# Replacements in an antibody Fv against an HMA domain-containing protein

The target is an HMA domain-containing protein: MTVTTYRVEGMTCGHCVSSVTSEVSKIEGVTGVNVDLTAKLVTVTSGAALDDTAVGAAVDEAGYELAGRVEARDDDAAGAEKAGACCGSGGCS

The starting Fv, numbered sequentially along each chain: VH: QVQLVQSGAEVKKPGASVKVSCKASGYNFSWSFIHWVRQAPGQGLEWMGYIFHSTGAAKYNEKFKGKATMTSDTSASTAYMELSSLRSDDTAVYYCARLVRNPELGTYWGQGTTVTVSS VL: DIVMTQSPSTLSASVGDRVTITCKASQSIDTRLAWYQQKPGKAPKLLISDATSLQSGVPSRFSGSGSGTEFTLTISSLQPDDFATYFCQQQSLYNPTFGQGTKLEIK

Predicted structure:
């Protein structure tokens, strides 16, 4: 089991969480997705190492952009925080 | 500000190769995609493929597999597209583009590189 | 692959006219559609993203509408600067595809 954390630009609200979760979950081998809107992080749980290209494509399809990978994941960095309901697709970037 | 600056015009003979460059500035090049799009004289736009710079992975429109090779140099923030075995019908303007749906992140095109293939 | 079909291919109009260009997708693309303007020798210029979102610096006489499979670009009162080729693009990363273009010519 591998846990990989990515920085993602453009996420500001709850629609972002559902969109990113939906697209990233389609990647083969992904078993969990956690989106931390405050930290702008997406943490992905998978059975094997992830293809960064596949994650980038999923994030782009959701309407956002990868900005990097966090080399060392602190278990508290992903947080338990879920998106607030402040942002729609038309108002968020 | 985001800019995509392409290499200059090229004139080639049939059978030659050409390598077009696209230098990016003003955004996170390494974790982004660059698309390549061609436009033959008087014609519409054809998507050729993309490259994801962080991994170097590319996806090609089936029409251009074997014709185009996309690479990048993340240390120079530059994407490349090489066209091999040029024919006269490869004459076109070739664009690099950052095609992002999110309007806050933006969509940007290079100025285009004209490749002319003639005997 | 999602085929984008524009109509008309060529449109003749006069300054002040209201013009409408239509783009149809072969399957639903939700609102994932962009409109571009292109003048000879220039790179395409983005006018509208996400079907209806007007880009900064684009005159308000341009508007976009539609969702699913049918989309429309409207120019409410045509100006001399608007004579150009227009095309749509579906905005999926994996296989973006373009309409064949609509040439807007002075009548």
């Amino acid at each position: 089991m591998t846990v990989t954390t990515y920085r993602v630009e453009g996420m500001t609200c709850g629609h972002c969480v559902s969109s990113v979760t939906s697209e990233v979950s389609k990647i083969e081998g992904v078993t969990g997705v956690n989106v931390d809107l405050t930290a702008k992080l997406v943490t992905v749980t998978s059975g094997a190492a992830l293809d960064d290209t596949a994650v980038g494509a999923a994030v782009d399809e959701a309407g956002y952009e990868l900005a990097g990978r966090v080399e060392a994941r602190d278990d508290d960095a992903a947080g338990a925080e879920k998106a607030g309901a402040c942002c729609g697709s038309g108002g968020c970037s | 500000q985001v800019q995509l600056v392409q290499s200059g015009a090229e004139v080639k003979k049939p059978g030659a190769s050409v390598k077009v460059s696209c230098k990016a500035s003003g955004y996170n090049f390494s974790w982004s995609f660059i698309h390549w799009v061609r436009q033959a004289p008087g014609q519409g736009l054809e998507w050729m493929g993309y490259i994801f710079h962080s991994t170097g992975a590319a996806k090609y429109n089936e029409k251009f597999k074997g014709k185009a090779t996309m690479t990048s140099d993340t240390s120079a923030s530059t994407a490349y597209m090489e066209l091999s075995s040029l024919r006269s019908d490869d004459t076109a303007v070739y664009y690099c583009a950052r095609l992002v749906r999110n309007p806050e992140l933006g969509t940007y095109w290079g100025q285009g590189t004209t490749v002319t293939v003639s005997s | 692959d999602i085929v984008m079909t524009q109509s008309p291919s060529t449109l003749s109009a006069s300054v002040g006219d209201r013009v409408t260009i239509t783009c149809k997708a072969s399957q639903s693309i939700d609102t994932r559609l962009a409109w571009y303007q292109q003048k000879p020798g220039k790179a395409p210029k983005l006018l509208i993203s996400d079907a209806t979102s007007l880009q900064s610096g684009v005159p308000s006489r341009f508007s976009g509408s539609g969702s699913g499979t049918e989309f429309t670009l409207t120019i409410s009162s045509l100006q001399p600067d608007d004579f150009a080729t227009y095309f749509c693009q579906q905005q999926s990363l994996y296989n973006p595809t373009f309409g064949q273009g609509t040439k807007l010519e002075i009548k």

All structures and binding effects here are computed estimates that only experiments could confirm.

## CDR-H2 and the CDR3 loops

Round 1. H:H53P is expected to raise affinity for the target (H: and L: mark the binder's heavy and light chains, and target residues have no prefix). Neither histidine nor proline holds a lasting target contact at this CDR-H2 position. Elsewhere, H:S32 gains a hydrogen bond to E65 and H:F33 comes to rest against T53. Proline restricts the backbone, so it may help by shaping its loop and the neighbouring CDR-H1. The variant becomes the parent sequence, on which subsequent replacements are made and judged.

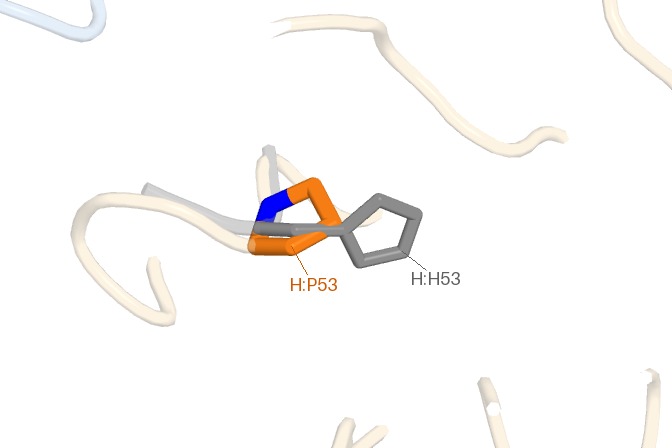
H:H53P, with the old side chain gray and the new one orange; target residues, blue in close-ups, are too distant to appear here. Each close-up shows one of several predicted models, with close polar atoms joined by dashes; the text follows the consensus of the predictions, so the two can differ.

Round 2. The L:Y94M variant is predicted to bind no differently from the parent sequence. In CDR-L3, the tyrosine lies against A57 and E61 on the target helix, while methionine finds no consistent partner. The ring's contacts apparently bring little net benefit. The replacement is not kept.

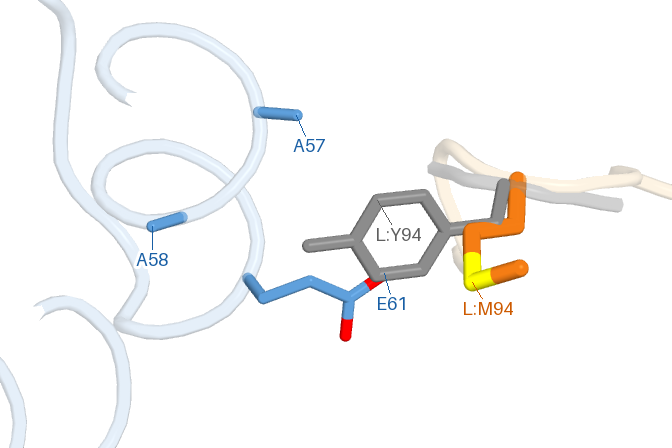
L:Y94M beside target residues A57, A58 and E61.

Round 3. Consider H:L105Q, which leaves modelled binding about where it is. The CDR-H3 leucine touches E9, G10, Y64 and E65, and glutamine retains only the contact with E65. A hydrophobic side chain therefore seems dispensable here. The parent sequence stays as it is.

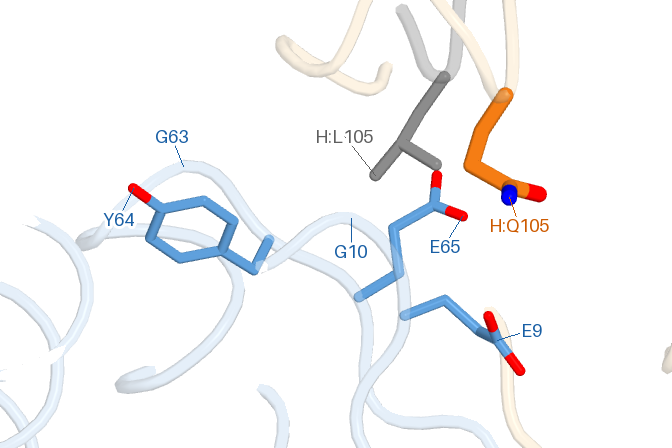
H:L105Q with target residues E9, G10, G63, Y64 and E65.

## Aromatic residues facing the target's helix and strand

Round 4. H:F52S, compared with the parent sequence, is predicted to reduce affinity sharply. The CDR-H2 phenylalanine covers T53 near the start of the helix, and with serine the Fv cannot be placed reliably on the target. A small hydroxyl side chain probably cannot replace the ring's broad nonpolar face. H:F52 stays.

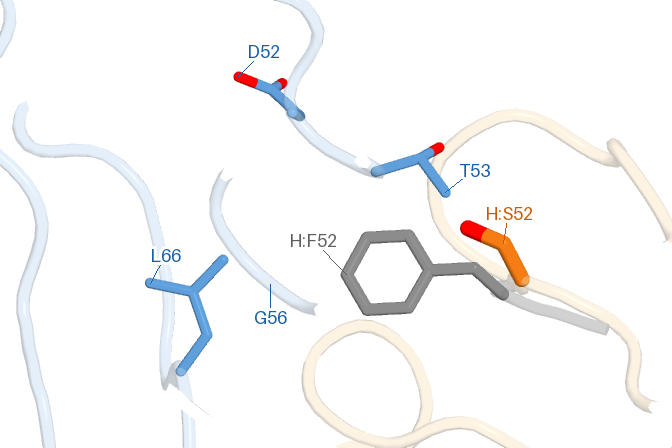
H:F52S laid onto the parent sequence's pose, with target residues D52, T53, G56 and L66.

Round 5. The binder with L:Y94I is a comparable predicted hit to the parent sequence. Isoleucine keeps the tyrosine's contacts with A57 and E61, reaches D60, and adds a backbone hydrogen bond to E61. However, E61 loses its salt bridge with L:R32 and its hydrogen bond with L:S92, and H:N102 releases the G63 backbone. Gains and losses plausibly cancel, and the replacement is set aside.

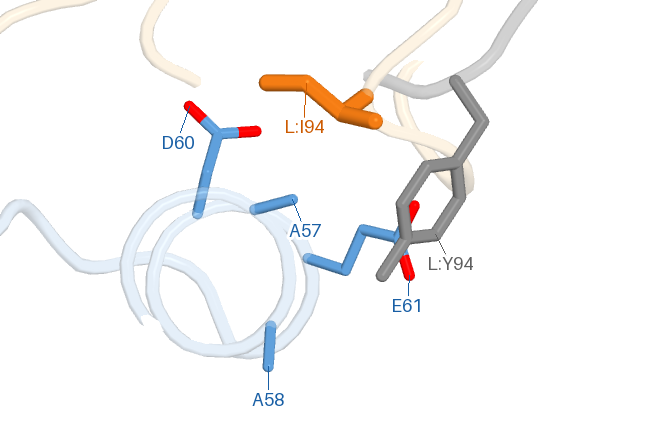
L:Y94I with target residues A57, A58, D60 and E61.

Round 6. For H:F33M, the computed verdict is strongly detrimental. The CDR-H1 phenylalanine sits over T53, G56 and A57, whereas the methionine variant yields no trustworthy bound structure. Glycine and alanine leave a shallow patch on a helix, which may suit a flat, rigid ring better than a flexible chain. H:F33 is retained.

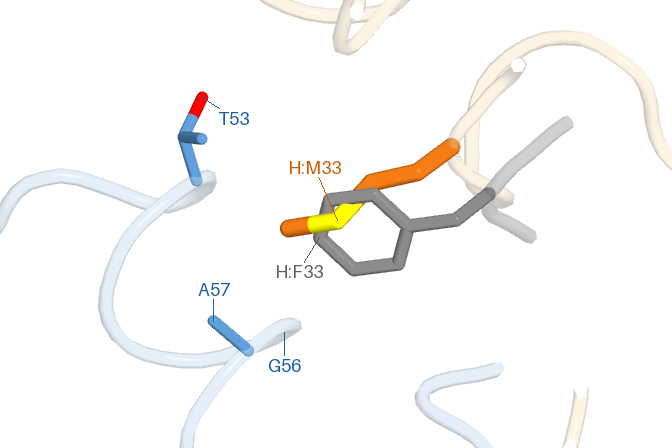
H:F33M with target residues T53, G56 and A57.

Round 7. H:W31R is expected to lower affinity greatly. This CDR-H1 tryptophan spans D52 and the strand residues L66, A67, G68 and R69. With arginine, the binding arrangement becomes uncertain. Losing the wide indole surface is a likely cause, and a positive charge near R69 could add to the cost. The parent sequence keeps H:W31.

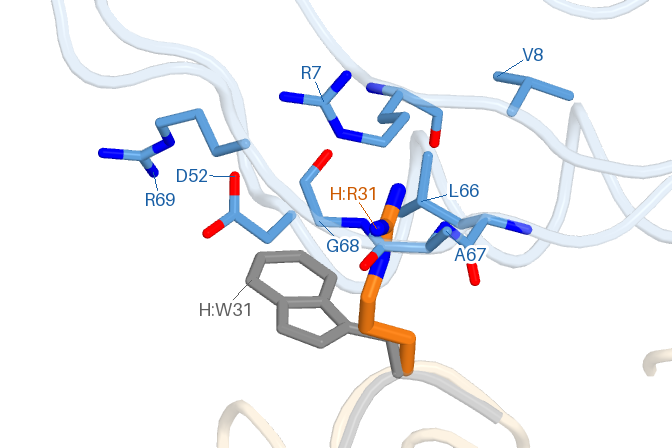
H:W31R laid onto the parent sequence's pose, with target residues including D52, L66, A67, G68 and R69.

Round 8. The H:F33I variant is predicted to be a far weaker binder than the parent sequence. The ring over T53, G56 and A57 is removed, and again no dependable complex emerges. Both branched isoleucine and linear methionine fall short, which suggests that this patch calls for a particular shape as well as hydrophobicity. The replacement is dropped.

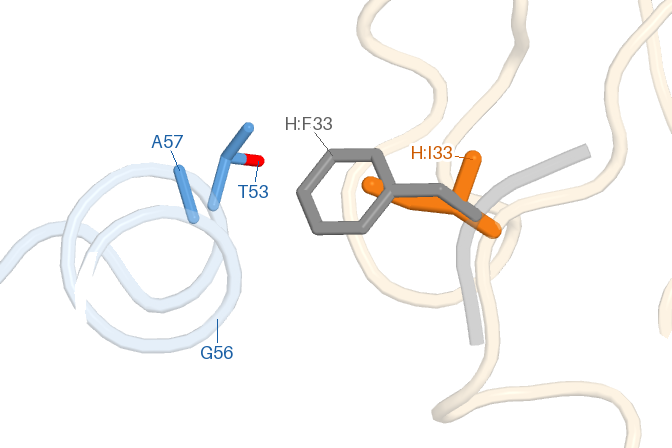
H:F33I with target residues T53, G56 and A57.

Round 9. Take H:F33Y + H:L99F + L:S92T, which together hurt predicted binding badly. H:Y33 stays against G56 and hydrogen-bonds to the A57 backbone, but leaves T53. In CDR-H3, H:F99 lacks the leucine's glancing contact with D60, and in CDR-L3, L:T92 lacks the serine's hydrogen bond to E61. H:L105 also parts from G10, and L:Y94 from E61. The fit along the helix appears to loosen, though no single replacement can be blamed. None is kept.

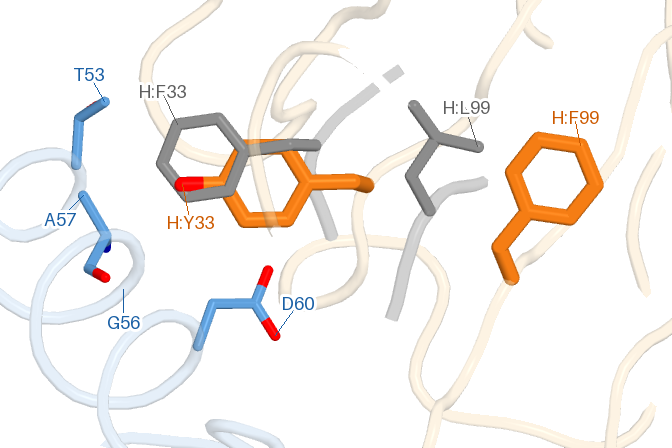
H:F33Y and H:L99F with target residues T53, G56, A57 and D60.

## CDR-H1 at the strand and CDR-L3 at the helix

Round 10. Relative to the parent sequence, H:N28T is predicted to preserve affinity. The CDR-H1 asparagine hydrogen-bonds to the A67 backbone, while the shorter threonine only grazes that residue. The bond seems to be worth little, perhaps because water can satisfy the same groups. The parent sequence is unchanged.

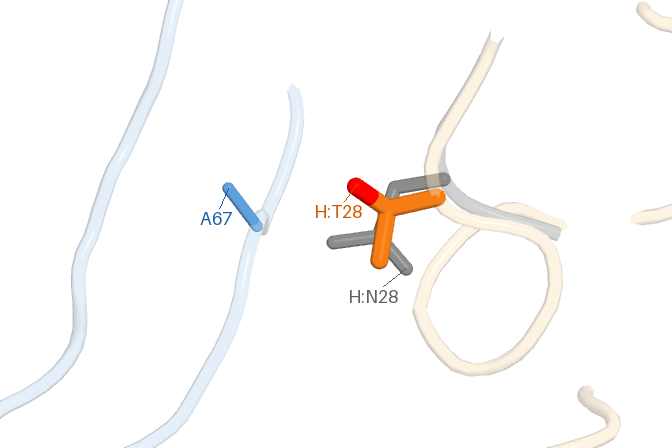
H:N28T beside target residue A67.

Round 11. With L:Y94S, the binder is a stronger predicted hit than the parent sequence. Serine gives up the tyrosine's packing against A57 and E61 and makes no persistent contact of its own. H:L105 also loses Y64, and L:S92 its hydrogen bond to E61. These contacts do not explain the gain, especially as methionine also disengages here without benefit. A small polar residue may simply suit the loop. L:Y94S joins H:H53P in the parent sequence.

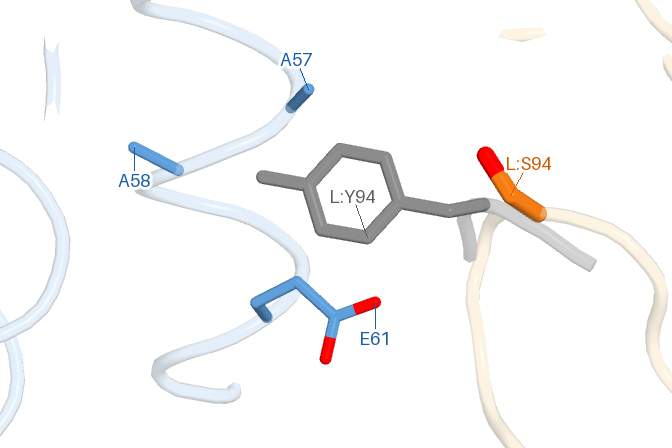
L:Y94S with target residues A57, A58 and E61.

Round 12. The modelled verdict on H:S32I is detrimental. The CDR-H1 serine hydrogen-bonds to E65 on the strand, whereas isoleucine can only lean against it. H:R98 gains a salt bridge to E65, but H:N28 loses its bond to the A67 backbone. Exchanging a hydroxyl for nonpolar bulk beside a carboxylate probably accounts for the decline. H:S32 stays.

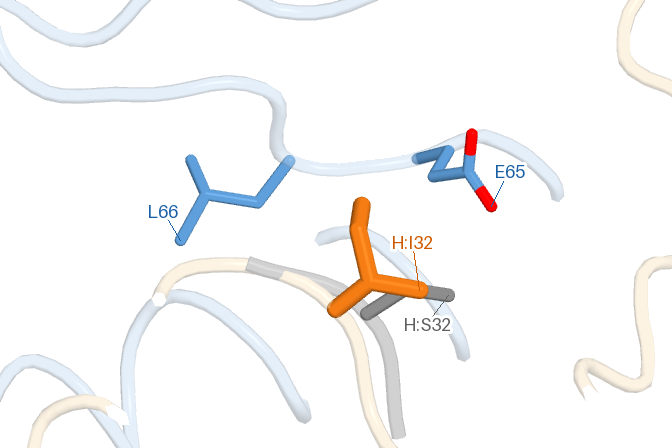
H:S32I with target residues E65 and L66.

## The heavy-chain loops around T53, D60 and E65

Round 13. H:F52H is expected to lower affinity by a wide margin. In the current parent sequence the phenylalanine rests on D52 and T53, and the histidine variant settles into no convincing bound position. Histidine is aromatic but smaller and more polar, so a ring alone appears insufficient. It is not carried forward.

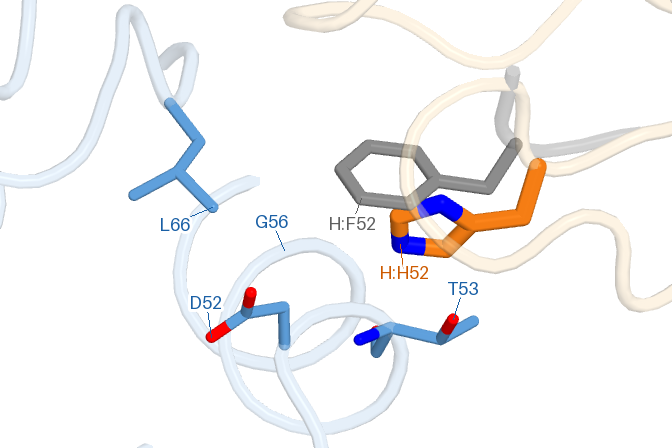
H:F52H laid onto the parent sequence's pose, with target residues D52, T53, G56 and L66.

Round 14. The H:F52Y + H:S54K + H:V100K variant is computed to be a stronger binder than the parent sequence. Where valine only brushes E65, H:K100 in CDR-H3 lies along it and forms salt bridges with D60 and E65. H:Y52 keeps T53 but leaves D52. H:K54 replaces an unengaged serine and brings a positive charge near R69, a possible penalty. Elsewhere, H:R98 gains a salt bridge to E65, H:L105 shifts from E65 to Y64, and H:F33 loses T53.

Charge pairing with the acidic patch is a plausible source of the gain, but no variant separates these replacements. All three enter the parent sequence.

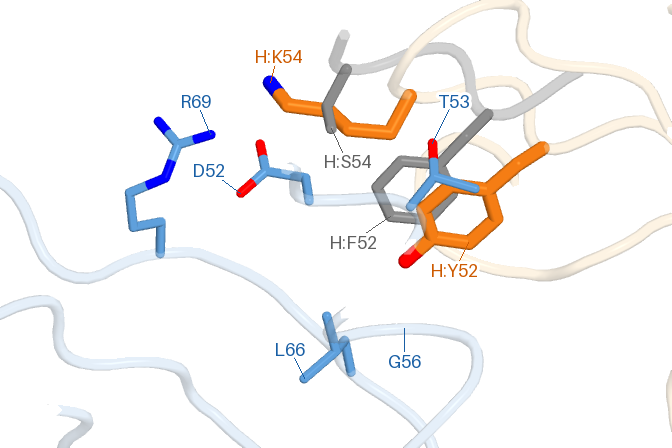
H:F52Y and H:S54K with target residues D52, T53, G56, L66 and R69.

Round 15. Turning to H:K100Y + H:N102Y + L:L93N, the set severely hurts modelled binding. H:Y100 touches and hydrogen-bonds to E65, but the lysine's salt bridges are gone. H:Y102 trades bonds to the G10 and G63 backbones for a hydrogen bond to target H15 and packing against G63 and Y64. L:N93 keeps the backbone bond to E61 and the contact with D60, adding a bond to the D60 backbone, but loses the leucine's packing against A57 and E61. H:R101 also releases the E61 backbone. Lost charge pairing and lost nonpolar cover could both contribute. The set is discarded.

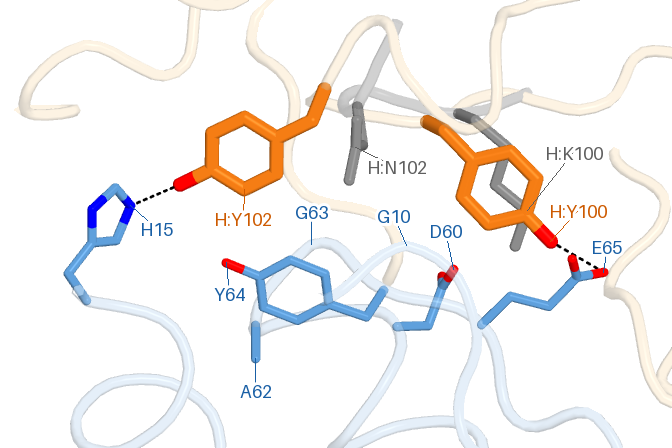
H:N102Y and H:K100Y with target residues including G10, H15, D60, G63, Y64 and E65.

Round 16. Against the parent sequence, H:S32Y + H:K54H + H:N102H is predicted to reduce affinity steeply. H:Y32 presses against E65 and hydrogen-bonds to E9 instead. H:H54 removes the lysine near R69 and meets D52 with packing and a hydrogen bond. H:H102 holds the G10 backbone and touches Y64, but lets go of G63. H:L105 regains E65, while H:R98 loses its salt bridge there and H:W31 loses D52. Disrupted polar bonding to E65 would fit round 12, though the cause is not isolated. None is adopted.

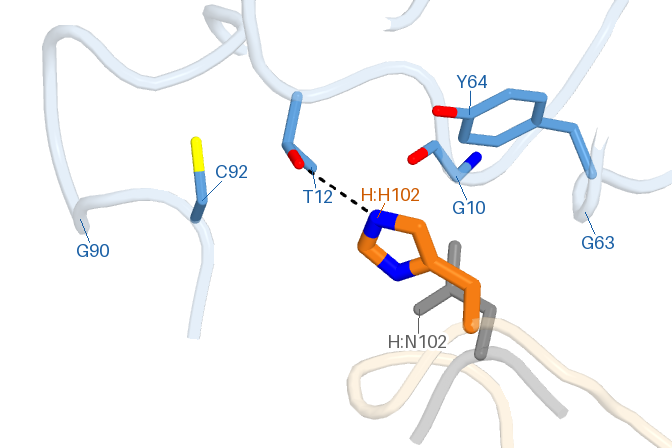
H:N102H with target residues including G10, T12, G63 and Y64.

## CDR-H2 and the light chain along the helix

Round 17. The binder with H:Y52W + L:R32G + L:S94L is a much weaker predicted hit than the parent sequence. H:W52 spreads beyond T53 to D52, G56 and L66. Where serine merely skims E61, L:L94 contacts A57, D60 and E61 and adds a backbone hydrogen bond to E61. In CDR-L1, glycine forfeits the arginine's salt bridge to E61 and its bond to that residue's backbone. H:R101 also loses the E61 backbone, and H:W31 and H:T55 lose D52. The added packing may fail to repay the lost polar bonds, or the larger side chains may crowd their neighbours. The parent sequence stands.

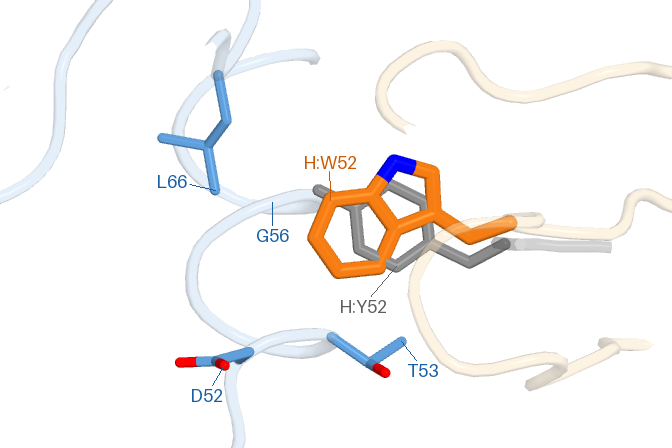
H:Y52W with target residues D52, T53, G56 and L66.

Round 18. For L:Q91E, the predicted verdict is inconsequential. Neither glutamine nor glutamate engages the target consistently from this CDR-L3 position, so the new charge is presumably too far from the acidic helix to matter. L:Q91 is retained.

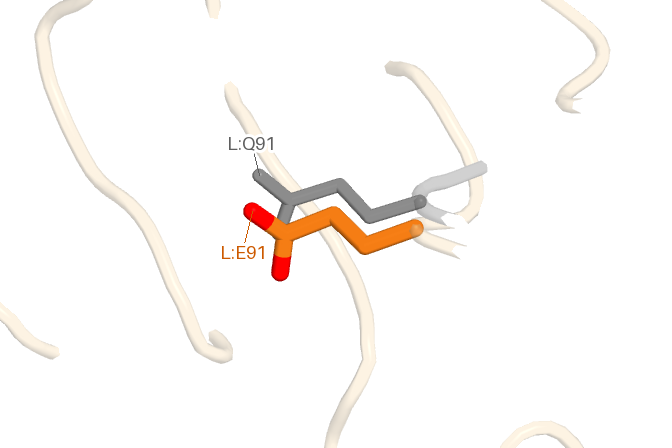
L:Q91E, with no target residue near enough to be drawn.

## The whole interface

The best design of the series carries H:F52Y + H:H53P + H:S54K + H:V100K + L:Y94S: VH: QVQLVQSGAEVKKPGASVKVSCKASGYNFSWSFIHWVRQAPGQGLEWMGYIYPKTGAAKYNEKFKGKATMTSDTSASTAYMELSSLRSDDTAVYYCARLKRNPELGTYWGQGTTVTVSS VL: DIVMTQSPSTLSASVGDRVTITCKASQSIDTRLAWYQQKPGKAPKLLISDATSLQSGVPSRFSGSGSGTEFTLTISSLQPDDFATYFCQQQSLSNPTFGQGTKLEIK

It is predicted to bind far better than the starting Fv, and its interface is modelled with confidence.

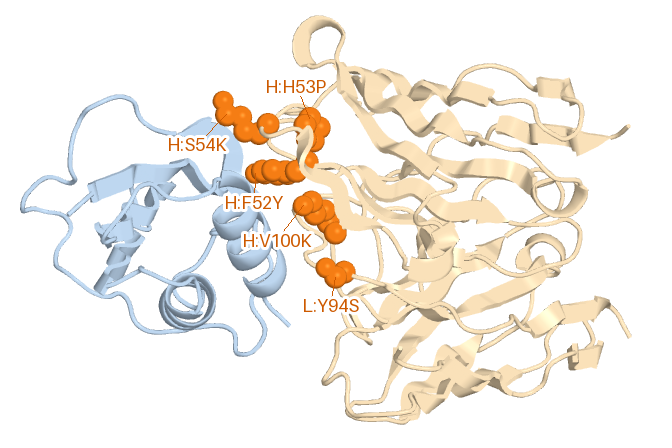
The final complex, with the target pale blue, the binder pale orange and side chains that differ from the start as orange spheres.

The predictions favor an aromatic core: tryptophan at H:31 across the L66 to R69 strand, phenylalanine at H:33 over G56 and A57, and phenylalanine or tyrosine at H:52 against T53. They also favor proline at H:53 and serine at L:94, apparently for indirect reasons.

Around the acidic D60, E61 and E65, they favor positive charges and hydrogen-bond donors, supplied by H:S32, H:R98, H:K100, H:R101 and L:R32. H:N102 bonds to the target's loop backbones, and L:L93 gives the helix nonpolar cover. Of these, only H:S32 is tested alone, so the case for the others is less certain. H:28, H:105 and L:91 tolerate the replacements tried.

The predictions argue against arginine at H:31, aliphatic side chains at H:33, smaller polar ones at H:52 and bulk at H:32. They also disfavor the combinations that give up salt bridges to the acidic patch, even when new packing appears in exchange.